# Nanobody edits against the HTH-type transcriptional regulator RpiR

The target was the HTH-type transcriptional regulator RpiR from Clostridia.

Target sequence: MTIFDTIEKNRKFLNKNENYLLKYILENIEKVSNMRIQDLSKETFTSTATIVRFCNKLSYSGYSEFKANLRNSIDRENNHKKISDNMFLFDDIAKTKDLINDSLIDEVISIIHDAEKIDFYGEGSSKDVCIDISRKFHLVEKNCRYFNDSSIMYSTASDLDSKTLIIAISMSGETSQVIKAVNIAKTRGCRIICVTSVGYNTLANLSDKCLFIFSSEYEINNIKFKSRVTANAIMEYVFFRYLDKYL

Starting nanobody, numbered sequentially along the chain: QVQLVETGGGLVQAGGSLRLSCAASGSTFSDYNMGWFRQAPGKEREFVATINHNGTITYYADSVKGRFTISRDNGKNMVYLQMHSLKPEDTAIYYCAAATQLGLPLENLYDYWGQGTQVTVSS

A model of the two together, with the target as the first chain:
Amino acid sequence: MTIFDTIEKNRKFLNKNENYLLKYILENIEKVSNMRIQDLSKETFTSTATIVRFCNKLSYSGYSEFKANLRNSIDRENNHKKISDNMFLFDDIAKTKDLINDSLIDEVISIIHDAEKIDFYGEGSSKDVCIDISRKFHLVEKNCRYFNDSSIMYSTASDLDSKTLIIAISMSGETSQVIKAVNIAKTRGCRIICVTSVGYNTLANLSDKCLFIFSSEYEINNIKFKSRVTANAIMEYVFFRYLDKYL
Amino acid sequence: QVQLVETGGGLVQAGGSLRLSCAASGSTFSDYNMGWFRQAPGKEREFVATINHNGTITYYADSVKGRFTISRDNGKNMVYLQMHSLKPEDTAIYYCAAATQLGLPLENLYDYWGQGTQVTVSS
């Protein structure tokens, strides 16, 4: 049940002052989602105690829970709006560009150059990124591979040494098969580079270097889609910079 | 190689404000992403805020969102943490850190660390 469903269910039980407060909130949803209770009190001429009772009447424990649910509904609405705008891919690319700099890329391509072997870890759509980049590095005779079978990925990781570089690709940074393989590879002394979305995640915490990206998720008719365009873009940029420096 | 020195710590009453500064020395400051971490007595160091190398991307811990602002001045090799509406739970040693990748909340991604500056918020 969304916050709006809860509001509509309980709207008829609100008194005149509570309806005024509700009207202000509904007309200023984004602003209120970032407001302290004291600021909302001033803007609506409503005591903080009355605001808390209003939230309780809507079945929330207080203003903090109400505000968190309001913020969640905004995040869902903004994601749907971005999908219909179809420009979110270019926004993600522009933001991802701001995450990289020459020093970072120089470090990454040096690690790639020095590695005797490169193992790419990725599942689902991220496996497709692994396939594409491995083909590119094969063109310049780097010894690299990707995996179709997670069991083979795990058993292979168990026999690695520090001369193998792991490049792990996971948008969430929480893909269990990738994390398991990375943990195994770390016990073998492998260096880990990840490609993952900005934010706290397990894969980034396990990695020696991270190529952070922005990757928006959207849902159309219960079909969830998370673009890999920025993962492809950063890996291709790394490849071009590698060619420029070493070939 | 970067050396980092924090200043601006001190004692402040709850609800007050402080501005922390981090001076960086060494080459290529403008290539580094910068972060602030803090450590309360007996607790693990925790992430506060980060800013990318050109200042276009910032990220904050949920506990400080809306109260703290990270900024940088690449011309002066400085990073700042403007703190408002301070609470007793903000009491900690605050550390400045630098990385070539955007380290976000992950300490393992930061290569250089300052000595820290004490912030004490009295109730």
């Amino acid at each position: 049940m969304t916050i709006f469903d809860t509001i509509e269910k309980n709207r008829k039980f609100l008194n005149k002052n509570e309806n005024y407060l509700l009207k202000y909130i509904l007309e200023n949803i984004e602003k209120v989602s970032n407001m302290r209770i004291q600021d909302l009190s001033k803007e609506t001429f409503t005591s903080t105690a009355t605001i808390v009772r209003f939230c309780n009447k809507l079945s929330y424990s207080g203003y903090s829970e109400f505000k968190a649910n309001l913020r969640n509904s905004i995040d869902r609405e903004n994601n749907h709006k971005k999908i219909s705008d179809n420009m979110f891919l270019f926004d993600d690319i522009a933001k991802t560009k701001d995450l990289i700099n020459d020093s970072l890329i120089d470090e990454v391509i040096s690690i790639i150059h020095d590695a005797e072997k490169i193992d790419f870890y990725g599942e689902g759509s991220s496996k497709d990124v692994c396939i594409d980049i491995s083909r590119k590095f094969h063109l310049v005779e780097k010894n690299c591979r990707y995996f179709n079978d997670s069991s083979i990925m795990y058993s292979t990781a168990s026999d690695l040494d520090s001369k193998t570089l792991i490049i792990a690709i996971s948008m969430s940074g929480e893909t269990s098969q990738v994390i398991k393989a990375v943990n195994i590879a770390k016990t073998r002394g492998c260096r880990i580079i990840c490609v993952t979305s900005v934010g706290y995640n397990t894969l980034a915490n396990l990695s020696d270097k991270c190529l952070f990206i922005f990757s928006s998720e959207y849902e159309i008719n219960n079909i969830k889609f998370k673009s890999r365009v920025t993962a492809n873009a950063i890996m291709e940029y790394v490849f071009f910079r590698y060619l420029d420096k070493y070939l | 190689q970067v050396q980092l020195v924090e200043t601006g710590g001190g004692l402040v009453q709850a609800g007050g404000s402080l501005r922390l500064s981090c001076a960086a020395s060494g080459s290529t400051f403008s290539d580094y992403n910068m972060g602030w971490f803090r450590q309360a007595p007996g607790k693990e160091r925790e992430f506060v805020a980060t800013i990318n190398h050109n200042g276009t991307i910032t990220y904050y811990a949920d506990s400080v969102k809306g109260r703290f602002t990270i900024s940088r001045d690449n011309g002066k090799n400085m990073v700042y943490l403007q703190m408002h509406s301070l609470k007793p739970e903000d009491t900690a040693i605050y550390y400045c850190a630098a990385a070539t990748q955007l380290g976000l909340p992950l300490e393992n991604l930061y290569d250089y660390w300052g000595q820290g500056t004490q912030v004490t918020v009295s109730s």

Every structure and binding outcome described here was predicted by computation, and none was measured.

## Trial 1: L106S

The edit replaced L106, in the binder's CDR3, with a small polar serine. The starting design had no reliable placement on the target, so the leucine had no known partners. The variant was predicted to bind worse, and the starting design remained the running best. The serine variant's placement was also uncertain, leaving no contacts to explain the loss.

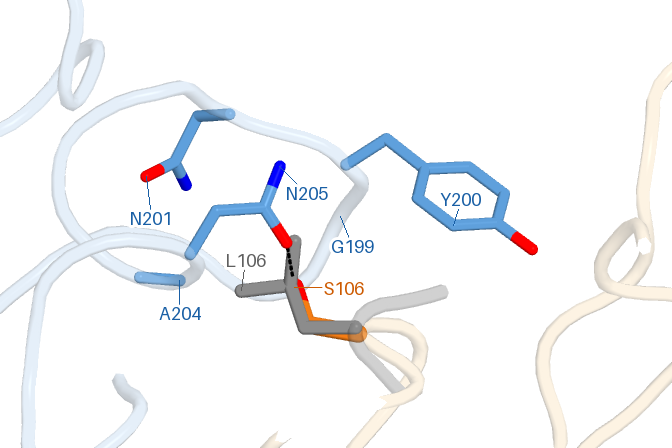
L106S near target G199, Y200, N201, A204 and N205, with the old binder overlaid on the new pose, the old side chain gray, the new one orange and target residues blue. These views use one predicted model apiece and draw its polar contacts as dashes; some don't hold up in repeat predictions, and the text doesn't count them.

## Trial 2: T100P

Binder T100, also in CDR3, became proline. The threonine's contacts could not be assigned in the starting model. The modelled interaction got weaker, and the edit was dropped. Proline removes both a hydroxyl and a backbone NH and restricts the loop's shape. Any of these might have mattered, but the variant had no trustworthy pose to test them against.

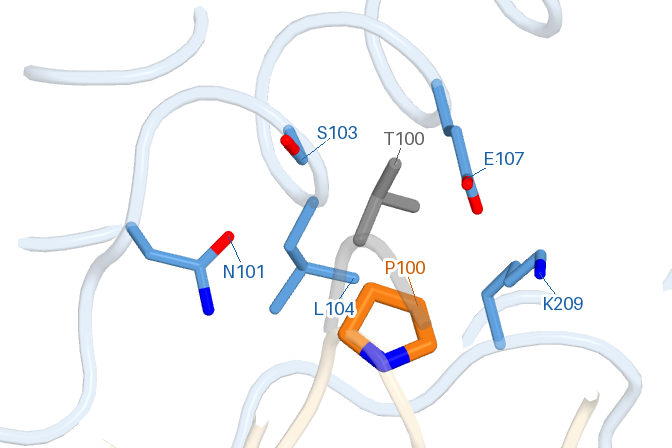
T100P with target N101, S103, L104, E107 and K209.

## Trial 3: I57V

This edit shortened I57, in the binder's CDR2, by a methyl group. What the isoleucine touched was unknown at this stage. Valine was predicted to destabilize the complex and was not kept. A loss of hydrophobic surface was a possible cause, though the binding mode stayed too uncertain to show it.

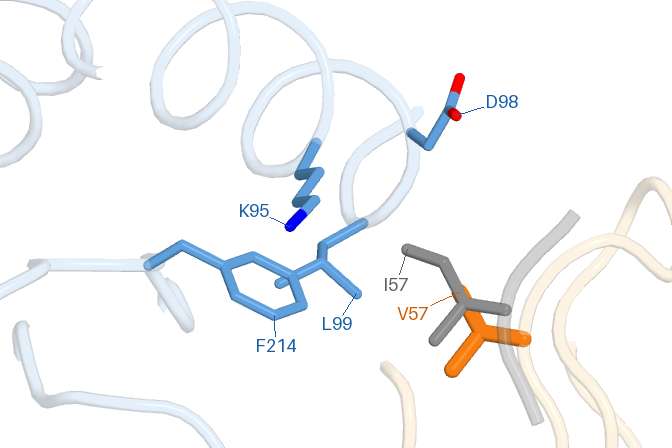
I57V with target K95, D98, L99 and F214.

## Trial 4: T56H

Binder T56 in CDR2, likewise without established partners, was exchanged for the bulkier histidine. Predicted binding was worse, so the starting design stayed the running best. Neither version settled convincingly on the target, and the result had no structural explanation.

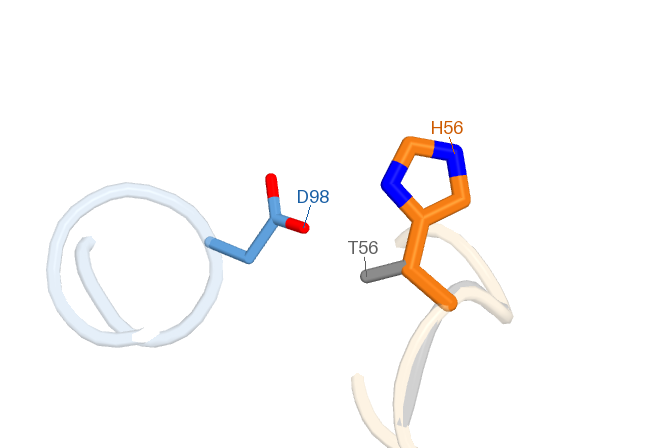
T56H near target D98, with the old binder overlaid on the new pose.

## Trial 5: N108H

The binder's CDR3 residue N108, whose contacts were also undefined, became histidine. The modelled interaction got far stronger, and N108H was carried into the running best.

The nanobody now had a credible position on the target. H108 rested against target N205 and hydrogen-bonded to the backbone of target S207. An imidazole ring offers a flat packing surface as well as hydrogen-bonding nitrogens, and that combination probably helped anchor CDR3 where a target helix gives way to a loop.

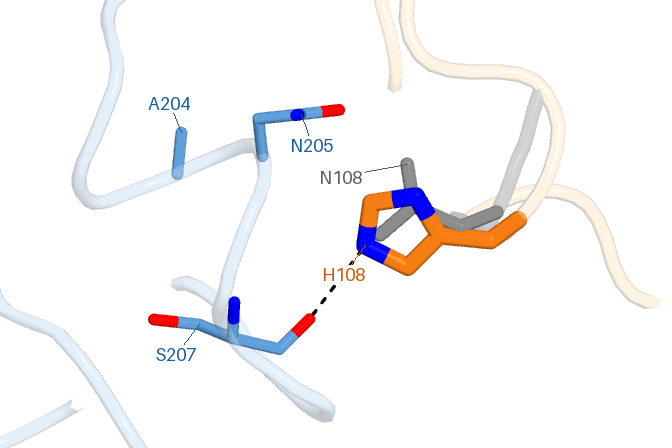
N108H near target A204, N205 and S207, with the old binder overlaid on the new pose.

## Trial 6: L109I

Binder L109 in CDR3, which lay against C210 and F212 on a target strand, was changed to its isomer isoleucine. The variant was predicted to bind far worse and was discarded.

The complex no longer had a dependable pose. Isoleucine is similar to leucine in size and hydrophobicity, but branches closer to the backbone. The likely inference was that this patch, or the CDR3 conformation that reached it, depended on side-chain shape.

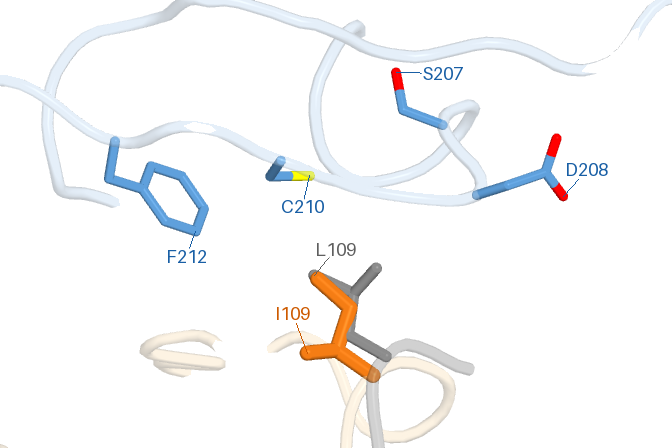
L109I with target S207, D208, C210 and F212.

## Trial 7: P105G

Binder P105 in CDR3 sat against Y200 in a target loop, and the edit replaced it with glycine. This was predicted to stabilize the complex, and P105G joined N108H in the running best.

The backbone of G105 formed a hydrogen bond with target Y200. Elsewhere, binder Q101 came into contact with target K209, and binder H108 gained a hydrogen bond to the backbone of target N205. Glycine has a free backbone NH and can adopt angles closed to proline, so the loop may have relaxed into a closer fit that outweighed the lost ring contact.

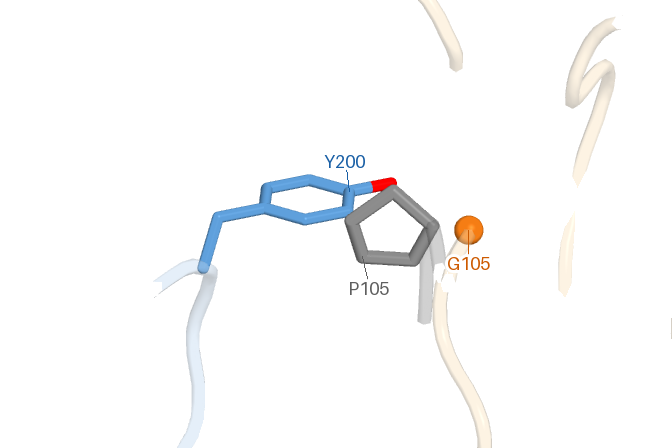
P105G with target Y200.

## Trial 8: D31L

The edit put leucine in place of D31 in the binder's CDR1. The aspartate had touched and hydrogen-bonded to target S103, while its backbone bonded to target N101. The modelled interaction became much weaker, and the running best kept D31.

L31 preserved the backbone bond to N101 but lost the contacts with S103. Binder N54 also lost its hydrogen bond to target D98, although binder L104 gained contact with target F212. A carboxylate suits a serine hydroxyl near the start of a helix, and leucine cannot accept hydrogen bonds through its side chain. Losing that polar anchor probably unsettled the neighbouring CDR2 too.

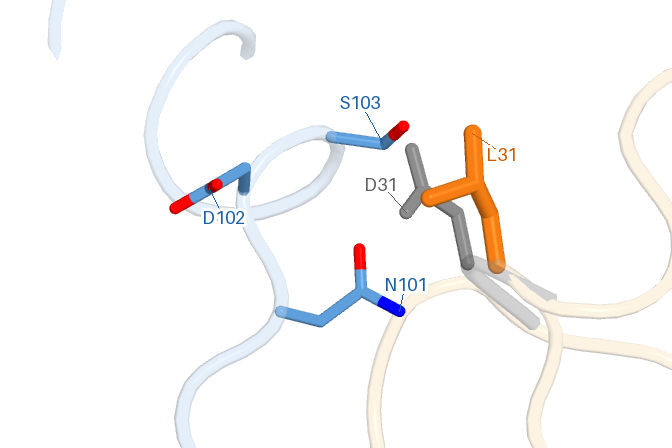
D31L with target N101, D102 and S103.

## Trial 9: N33E

Binder N33 in CDR1, which only grazed target N101, became the longer, negatively charged glutamate. The edit was predicted to destabilize the complex severely and was not retained.

E33 made a hydrogen bond to target N101, and binder L104 again reached target F212. However, binder D31 lost its hold on target S103, and binder H53 lost its hydrogen bond to the backbone of target D98. Accommodating the glutamate seems to have displaced contacts worth more than the bond it added. As with D31L, a large predicted loss accompanied the release of S103.

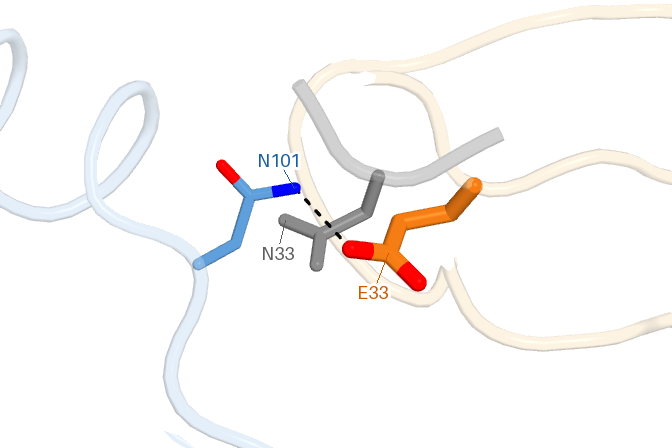
N33E with target N101.

## Trial 10: T56V

Binder T56 in CDR2, now seen hydrogen-bonding to D98 on a target helix, was replaced with valine, which has a similar shape but no hydroxyl. Predicted binding was essentially unchanged, and the running best kept threonine.

V56 leaned against D98 without the hydrogen bond. That bond apparently added little, perhaps because it was exposed to water or because the new packing compensated for it.

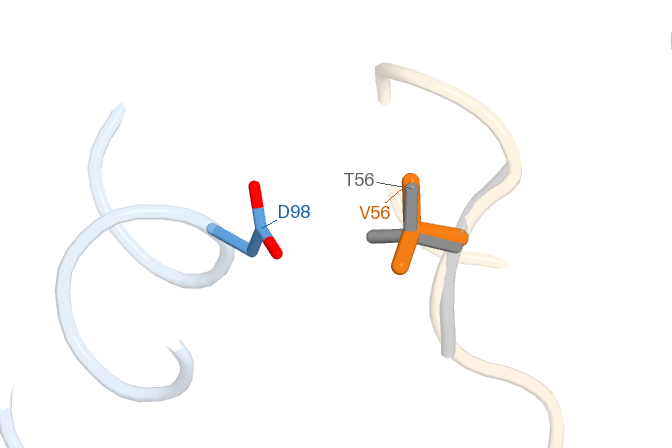
T56V with target D98.

## Trial 11: T56S

Here binder T56, with its hydrogen bond to target D98, became serine, keeping the hydroxyl and giving up the methyl. The modelled interaction stayed about as strong, so the running best did not change.

S56 still bonded to D98, while binder I57 lost its contact with that residue. Together with T56V, this suggested that neither the hydroxyl nor the methyl was individually essential. The earlier loss with histidine could reflect a limit on size, but it came from a design without a reliable pose.

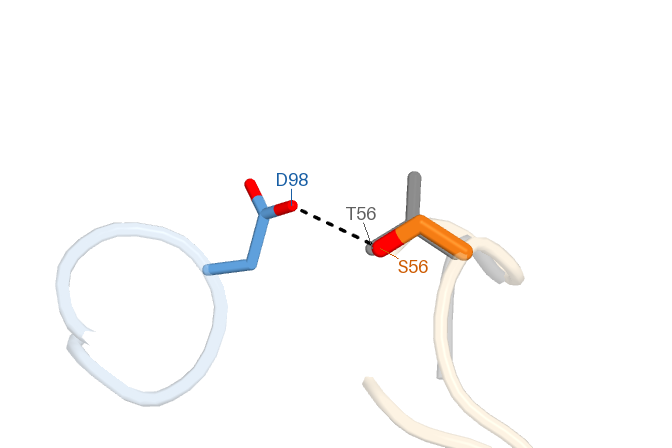
T56S with target D98.

## Trial 12: L106S

This CDR3 edit was applied to a binder that now carried N108H and P105G. Binder L106 was nestled against target Y200, A204 and N205. The serine variant was predicted to bind worse, as it had been in the starting design, and was dropped.

S106 hydrogen-bonded to target N205 but gave up the leucine's packing. The site probably needed a side chain large enough to cover the surface between the target's loop and helix, and a small polar group could not make up for it.

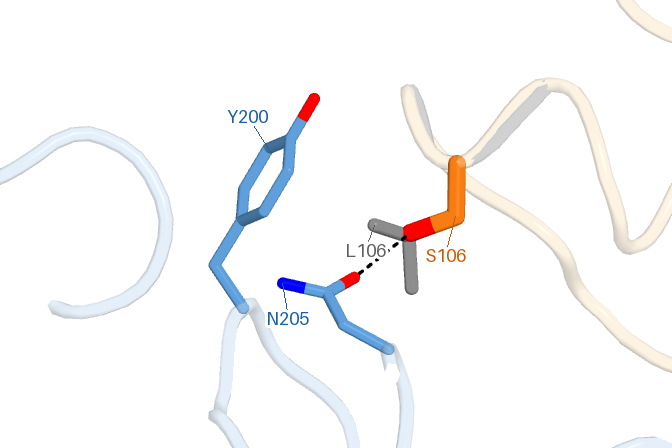
L106S near target Y200 and N205, with the old binder overlaid on the new pose.

## Trial 13: L106Y

The same binder leucine, in contact with target Y200, A204 and N205, was changed to tyrosine. The modelled interaction got stronger, and L106Y entered the running best.

Y106 kept those partners, extended its packing to target G199 and F212, and hydrogen-bonded to the backbone of target G199 and N201. Binder Q101 lost its contact with target K209, evidently an affordable cost. The ring likely filled the site more fully while the hydroxyl reached exposed backbone groups. This fitted the order of serine, leucine and tyrosine in the predictions, in which a hydroxyl paid off only when bulk came with it.

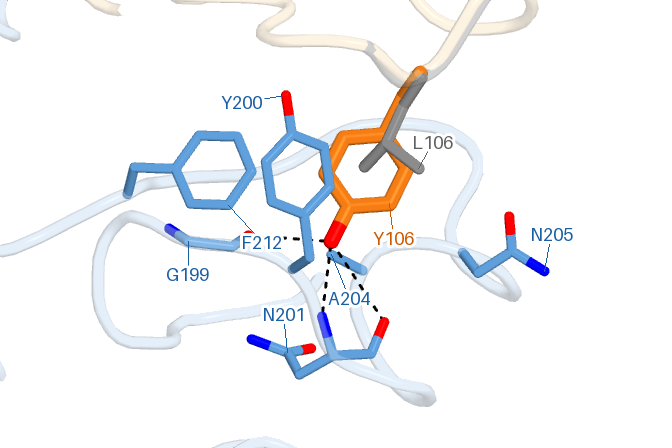
L106Y with target G199, Y200, N201, A204, N205 and F212.

## Trial 14: T58I

Binder T58 in CDR2 had no persistent contact with the target, and the edit made it isoleucine. The stability predicted for the complex hardly moved, and threonine was retained. I58 found no lasting partner either, so its added hydrophobic surface presumably had nothing to bury against.

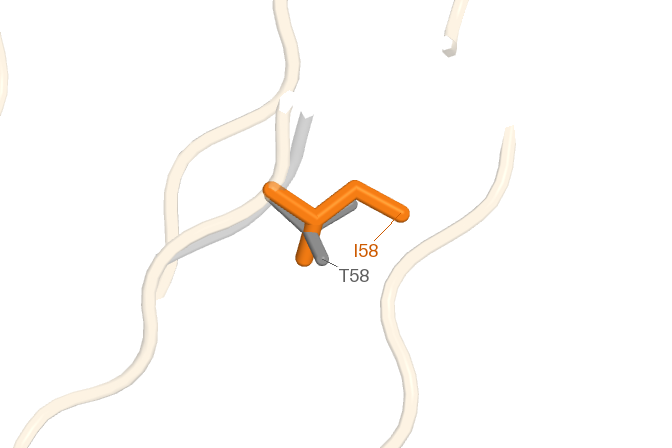
T58I with the old binder overlaid on the new pose and no target residue near enough to be drawn.

## The overall best design

The overall best carried P105G, L106Y and N108H, all in CDR3. It was predicted to bind far better than the starting nanobody, and its interface was modelled with confidence.

Final sequence: QVQLVETGGGLVQAGGSLRLSCAASGSTFSDYNMGWFRQAPGKEREFVATINHNGTITYYADSVKGRFTISRDNGKNMVYLQMHSLKPEDTAIYYCAAATQLGLGYEHLYDYWGQGTQVTVSS

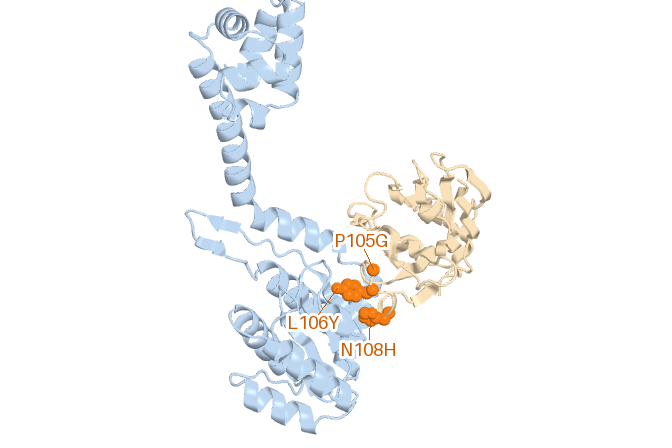
The whole final complex, with the target pale blue, the binder pale orange and side chains that differ from the start shown as orange spheres.

## What the target wants from a binder

The predictions favored a closely fitted CDR3 over the target surface from V198 to F212. They preferred histidine at binder position 108, which in the final model touched target N205 and bonded to the backbone of A204 and S207. They also favored a large aromatic side chain with a hydrogen-bonding tip at 106, a flexible glycine at 105 beside target Y200, and leucine at 109 against target C210 and F212.

A more polar region, target D98 to S103, carried the other side of the interface. There the predictions favored aspartate at binder position 31 and asparagine over glutamate at 33, with binder N52, H53 and N54 hydrogen-bonding to target D98. In the final model, binder I57 touched target D98, L99 and F214, and binder T100 bonded to target E107 and K209, although both positions were edited only before a reliable pose existed. Binder position 56 tolerated small side chains, polar or not, and isoleucine at 58 made no appreciable difference.

The predictions argued against shrinking binder residue 106, moving the branch point at 109, or making 31 hydrophobic. They also disfavored gaining a hydrogen bond at the expense of broad packing or of the polar contacts around target S103 and D98.